Student: How does a binder cover a site where oily side chains lie among charges of both signs? The target is a Streptomyces anti-sigma factor antagonist, and the design is an 86-residue minibinder.

Target: MSDIPGRSAQSLQVGTTHVVTLSGELDLLAAPALRARLDMLTAGPCPDLVLDLRPVSFVDCSGLGVLCRVRNRVRARHGRLRLVTGSASLRRVLRHAGMAGVFELLPRMPVGVAGPPATDTVDSAVL

Starting binder: MSEEERRRNLEEAEEIHREFTREAEELIREVGGDREEALRKFSEIHRKYWLRLLESIEDEEVFSEALHEMPELFAEGKEELLRRVE

This is the structural model for those sequences.
Amino acid sequence: MSDIPGRSAQSLQVGTTHVVTLSGELDLLAAPALRARLDMLTAGPCPDLVLDLRPVSFVDCSGLGVLCRVRNRVRARHGRLRLVTGSASLRRVLRHAGMAGVFELLPRMPVGVAGPPATDTVDSAVL
Amino acid sequence: MSEEERRRNLEEAEEIHREFTREAEELIREVGGDREEALRKFSEIHRKYWLRLLESIEDEEVFSEALHEMPELFAEGKEELLRRVE
């Protein structure tokens, strides 16, 4: 169709959380634009980012590099990065790439998409 | 896993890397000056062999070793390709 699959990234802010839904292929061709967009979304202090990868059909080593870059940026800024994916093949790749504990992986969108609290867990009920 | 299955997985991983290298070298020899087209074709080659690795290697140790080698082959091929399209 006329859509540009693999290059589509829809972003939404829910409270202080940026939710980015990616579709298509995270590959050599998509990586530069995605990297630039994620750099912008993580430029501030304590960025809170959820990447929804469920519509993504393919991730290669270029795509993994972007994920690692954004994770490093978020960690350096004391933020939080969550990846939403049910893909067994992606989980297997991450495990063997030495990244099994590097990413917070969720099988479905966190409840925080409907409200703010996941990054606010430090003080949501208790301070 | 049996030693025979592990050996077959190792042979398949080596074939994947060999065939990737061969196709990448063919592309590099044939590429013209269109950088975007060259990268697109390279990405398609990489996609084919990346998926084949994911689908055909069941032995976890063989998979782990092959997975660590593929990014290096990808980076080397990409750098050579980009040098050729200048």

Tutor: It has to shield nonpolar surface while leaving charged groups a partner or access to water. All structures and binding outcomes here come from computation rather than measurement.

Student: Call the best design so far the parent, and build each variant on it. What does the binder mutation D59→M do?

Tutor: It ranks far worse. Binder D59 sits in a loop and only grazes target R92, which hardly explains such a loss. The variant has no reliable predicted placement.

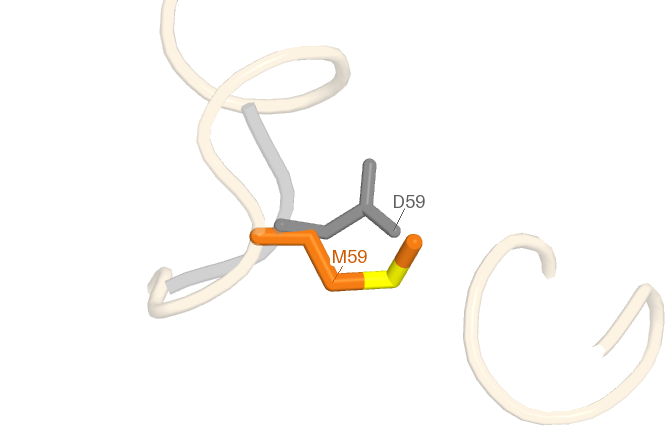
D59→M on the parent's pose, old side chain gray and new orange, with no target residue (blue in other close-ups) near enough to draw. In every panel, a dashed line is a polar contact in that particular model; the text goes by what most predictions agree on, which may be fewer bonds.

Student: And E60→Y, in helix 3?

Tutor: Predicted binding is greatly reduced. Binder E60 forms salt bridges with target R92 and R95 and a hydrogen bond to target H96. Tyrosine gives no dependable pose, plausibly because a bulky neutral ring cannot replace a carboxylate in this basic patch.

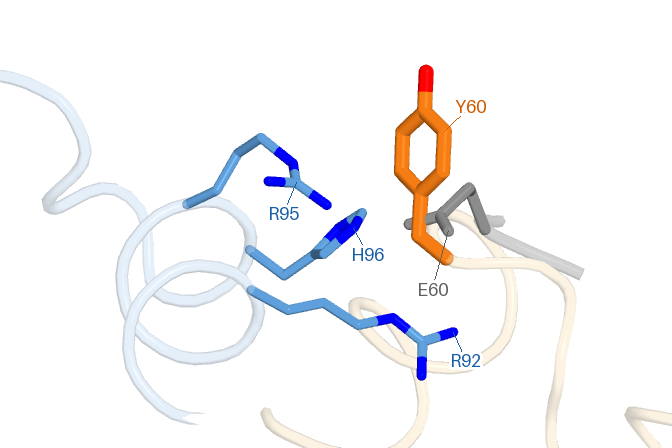
E60→Y on the parent's pose, with target R92, R95 and H96.

Student: What about H46→K, in helix 2?

Tutor: That ranks worse. Binder H46 lies against target D60 and C61, hydrogen bonding to the aspartate. Lysine might seem a natural partner for that acid, but the variant cannot be placed with confidence. The ring's shape may matter more than charge.

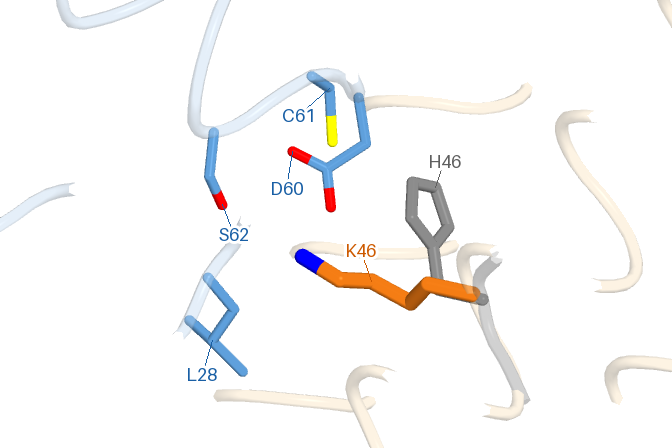
H46→K on the parent's pose, with target L28, D60, C61 and S62.

Student: How does E58→R fare?

Tutor: It is predicted to bind more weakly. The loop glutamate only brushes target R92, and the new pose is uncertain. Repulsion between the two arginines is one possible reason.

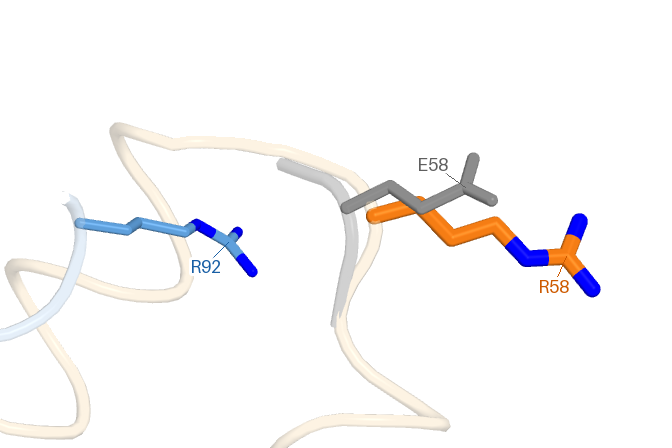
E58→R on the parent's pose, beside target R92.

Student: And E60→L?

Tutor: The modelled interface deteriorates sharply, leaving no trustworthy pose. Leucine is closer to glutamate in size than tyrosine is, yet it too lacks the chemistry to pair with target R92 and R95.

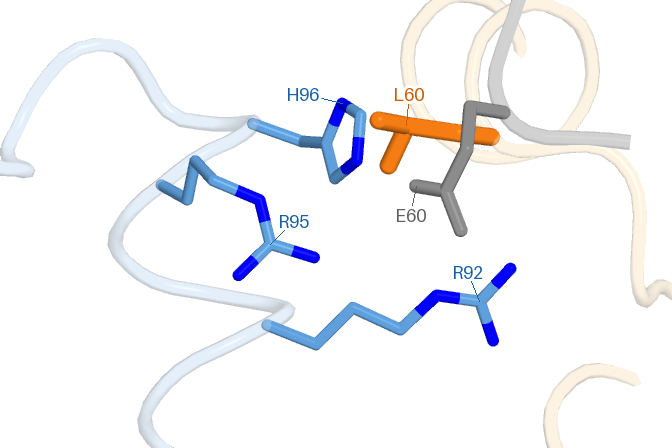
E60→L on the parent's pose, with target R92, R95 and H96.

Student: What happens with E79→A, in helix 3?

Tutor: Predicted binding is improved, and this becomes the parent. Neither side chain holds a steady contact with the target. Elsewhere, binder H68 gains packing against target M99, while binder H46 loses its hydrogen bond to target D60. The benefit seems indirect, and its cause is unclear.

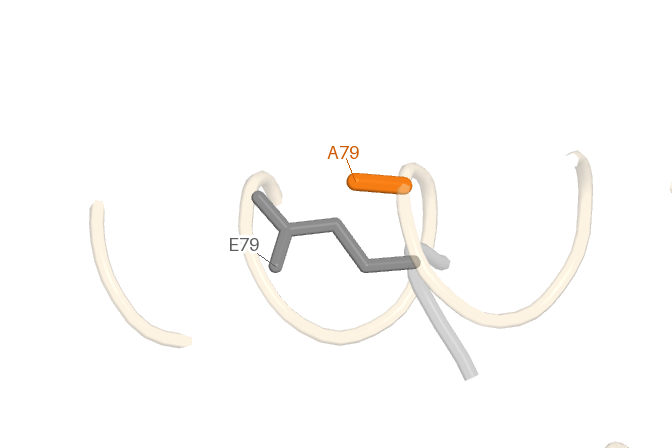
E79→A, with no target residue close enough to draw.

Student: On that parent, what does E60→D do?

Tutor: It ranks far worse. Aspartate keeps the salt bridge to target R92 but merely rests against target H96, where glutamate makes a hydrogen bond. The contact with target M99 also goes, although binder H46 regains its hydrogen bond. Charge alone appears insufficient when the side chain is one carbon shorter.

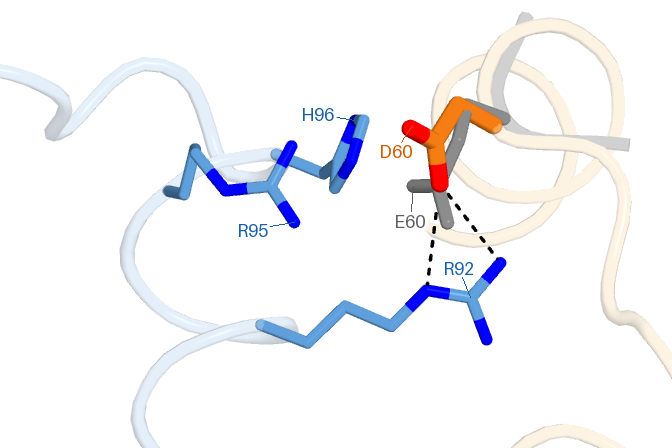
E60→D, with target R92, R95 and H96.

Student: How about E60→G + P71→V + F74→M, all in helix 3?

Tutor: Predicted binding is reduced. Glycine gives up the salt bridge to target R92 and scarcely reaches target H96. Valine touches target C61 as proline does, while methionine keeps target L28 and C61 but loses S62. Binder H68 also leaves target M99. Losing glutamate is a likely cost, though the three effects cannot be separated.

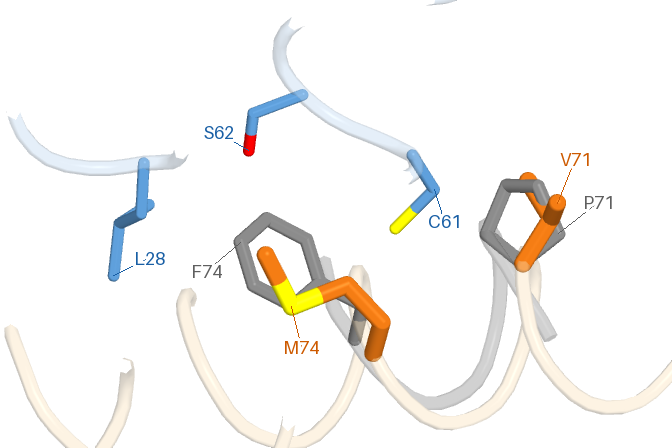
F74→M and P71→V, with target L28, C61 and S62.

Student: And E14→M + W50→L + E60→D?

Tutor: This variant ranks far worse and has no reliable pose. Binder E14, in helix 1, makes no lasting target contact. Binder W50, in helix 2, covers target F58, D60, C61 and L64 and hydrogen bonds to the backbone of target V59. Leucine probably cannot do all that, but E60→D is very costly by itself, so the blame is unresolved.

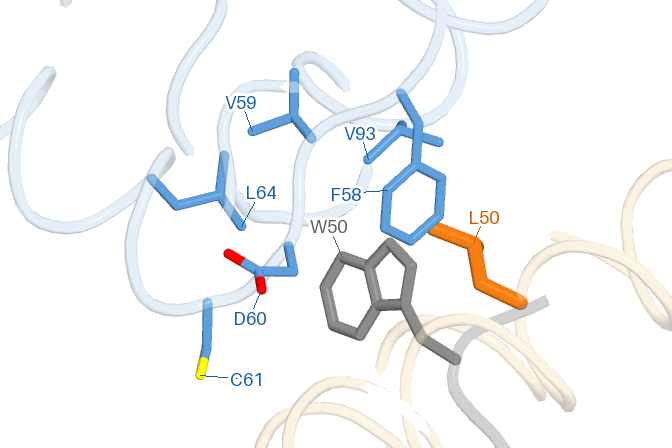
W50→L, with target F58, V59, D60, C61, L64 and V93.

Student: What does R47→K do in helix 2?

Tutor: Predicted binding is essentially unchanged, and the parent keeps arginine. Both residues form a salt bridge with target E25 and lie against target F58. A positive charge on a long aliphatic stem seems sufficient.

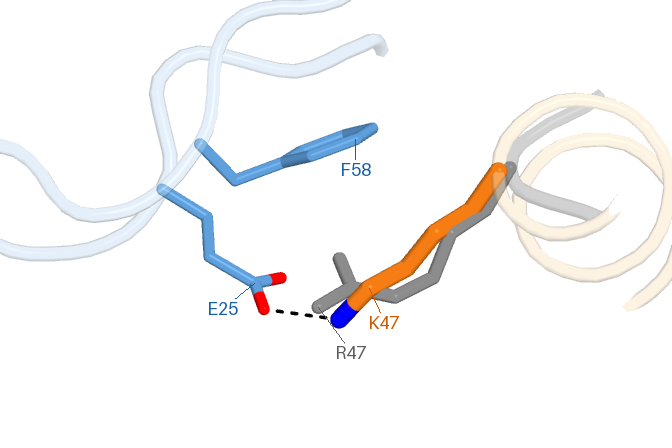
R47→K, with target E25 and F58.

Student: What about F42→A + L51→I + F63→W?

Tutor: The modelled interface deteriorates badly. In the parent, F42 skims target L28, L51 meets target F58, and F63 nestles against target R92, V93 and H96. Tryptophan might crowd that spot, but with three mutations and no credible pose, that remains a guess.

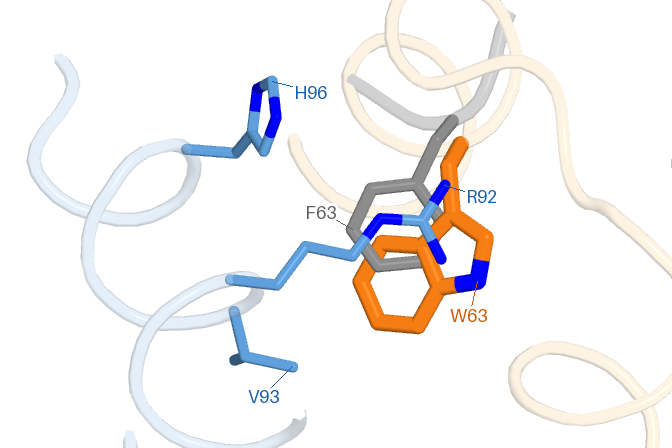
F63→W on the parent's pose, with target R92, V93 and H96.

Student: And L54→I + E72→R + F74→Y?

Tutor: It is predicted to bind more tightly, so all three join E79→A in the parent. Binder I54, in helix 2, keeps the contact with target V93 and adds a backbone hydrogen bond to target R92. In helix 3, position 72 has no steady contact before or after, Y74 retains target L28 and C61 but loses S62, and binder M70 now reaches target C61. Subtle repacking may be responsible, but no single mutation can take the credit.

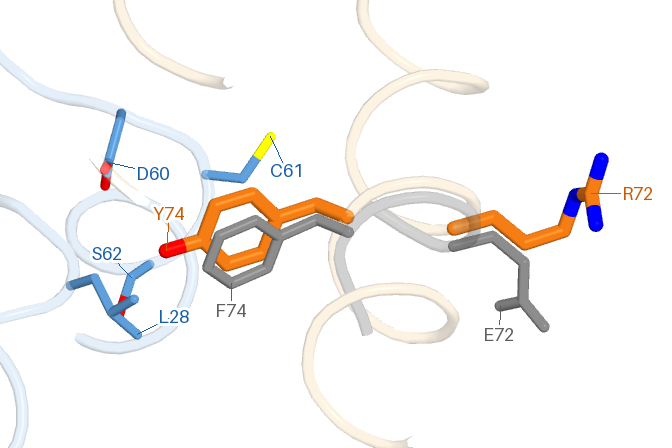
F74→Y and E72→R, with target L28, D60, C61 and S62.

Student: How does H46→N fare?

Tutor: Predicted binding is much reduced. Asparagine hydrogen bonds to target D60 but loses histidine's packing against target D60 and C61. Binder F42 gains contact with target L28, while binder H68 and M70 lose target M99 and C61 respectively. Together with the lysine result, this suggests that the ring's fit is worth more than the hydrogen bond.

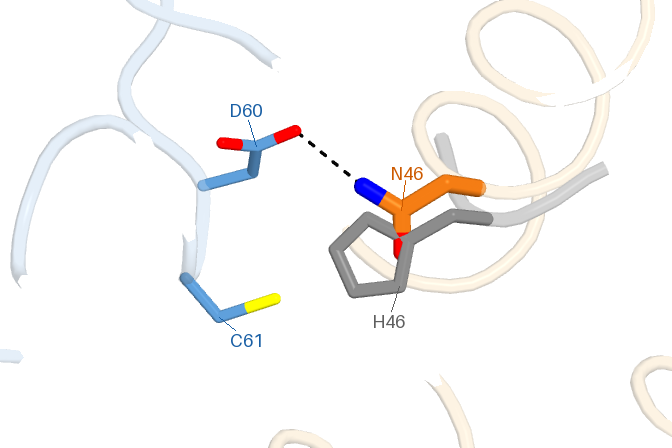
H46→N, with target D60 and C61.

Student: And F42→L + E60→N + K78→I?

Tutor: That ranks far worse, with no dependable placement. In the parent, F42 grazes target L28 and K78 leans on it. Asparagine removes the charge that pairs with target R92, which fits the other losses at binder position 60, though its companions may contribute.

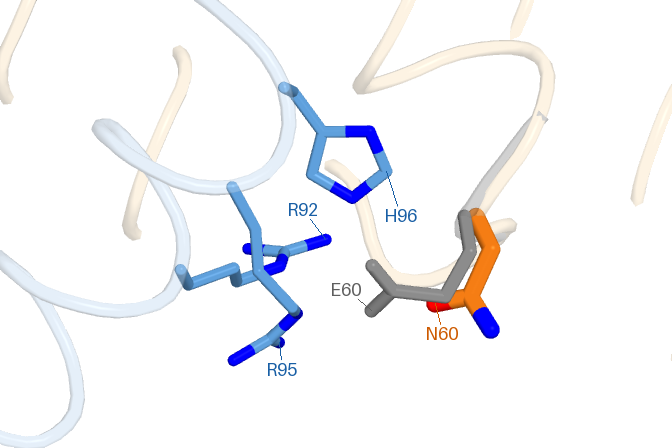
E60→N on the parent's pose, with target R92, R95 and H96.

Student: What does P71→I do?

Tutor: The modelled interface improves, and the mutation is carried forward. Isoleucine sits against target C61 as proline does. Binder W50 gains target V93, while binder M70 loses target C61 and Y74 loses target L28. Replacing proline may let helix 3 settle differently. The earlier valine also removes proline, but its accompanying mutations obscure its effect.

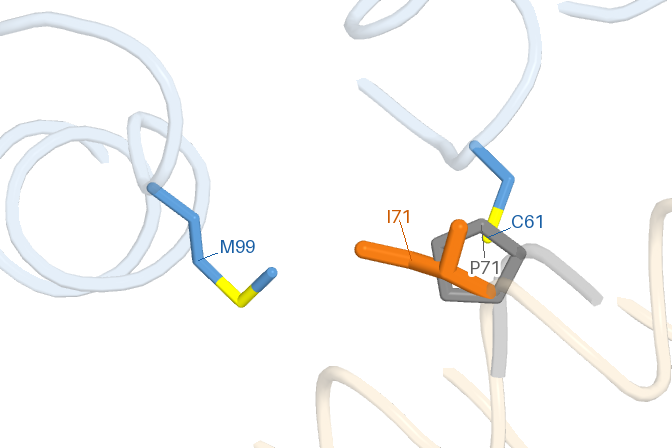
P71→I, with target C61 and M99.

Student: What about E58→G?

Tutor: It ranks about the same, so the parent stays. Glycine makes a backbone hydrogen bond to target R92, which glutamate only brushes. This side chain appears dispensable, so the earlier loss with arginine probably reflects what arginine adds.

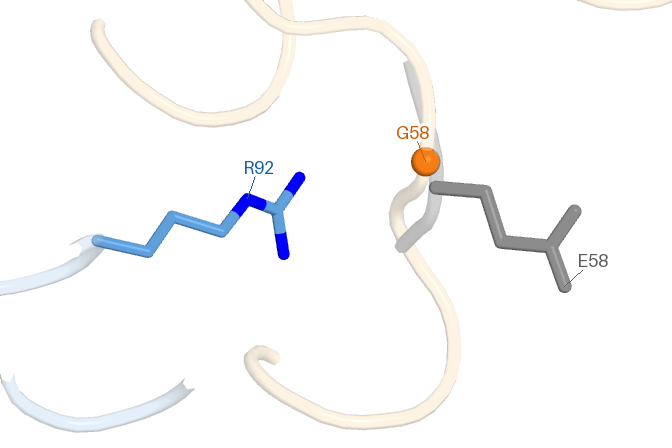
E58→G, beside target R92.

Student: And W50→L by itself?

Tutor: It is predicted to bind far more weakly, and no convincing pose emerges. Tryptophan spans target F58, D60, C61, L64 and V93 and hydrogen bonds to the backbone of target V59. Leucine has neither the broad ring nor its NH donor, which likely explains the loss.

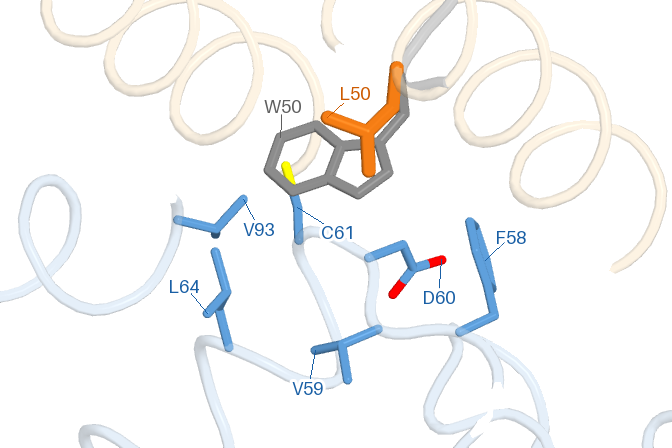
W50→L on the parent's pose, with target F58, V59, D60, C61, L64 and V93.

Student: What happens with F63→Q?

Tutor: Predicted binding is sharply reduced. This helix 3 phenylalanine presses against target R92, V93 and H96, whereas the glutamine variant cannot be placed reliably. A flexible polar amide presumably makes a poor substitute for a flat nonpolar face.

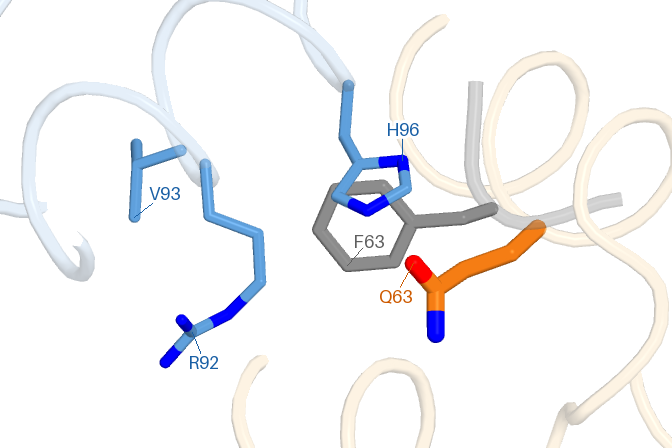
F63→Q on the parent's pose, with target R92, V93 and H96.

Student: Which design is best overall?

Tutor: The one carrying L54→I + P71→I + E72→R + F74→Y + E79→A. It ranks far better than the start, and its interface is confidently predicted.

Its sequence is: MSEEERRRNLEEAEEIHREFTREAEELIREVGGDREEALRKFSEIHRKYWLRLIESIEDEEVFSEALHEMIRLYAEGKAELLRRVE

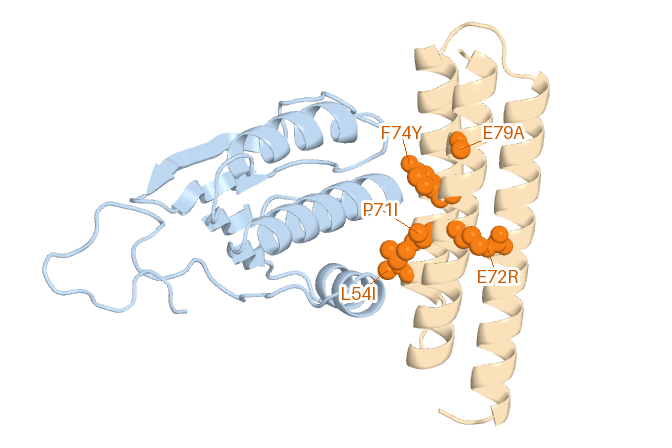
The final complex, target pale blue and binder pale orange, with side chains that differ from the start as orange spheres.

Student: So what does this target want from a binder?

Tutor: The predictions favor rings that cover surface, together with a precisely placed charge. On binder helix 2, they favor tryptophan at 50 across the patch around target F58 and C61, histidine at 46 against target D60 and C61, and arginine or lysine at 47 beside target E25. On helix 3, they favor glutamate at 60, long enough to bond with both target R92 and H96, phenylalanine at 63 against target V93, and isoleucine over proline at 71. Binder Y74 hydrogen bonds to target S62 in the final model, though its own contribution is never isolated.

They disfavor shortening or neutralizing binder E60, replacing the rings at 46, 50 or 63 with nonaromatic side chains, and putting arginine at 58. The predicted gains come from keeping those anchors and adjusting the positions around them, including one with no steady target contact.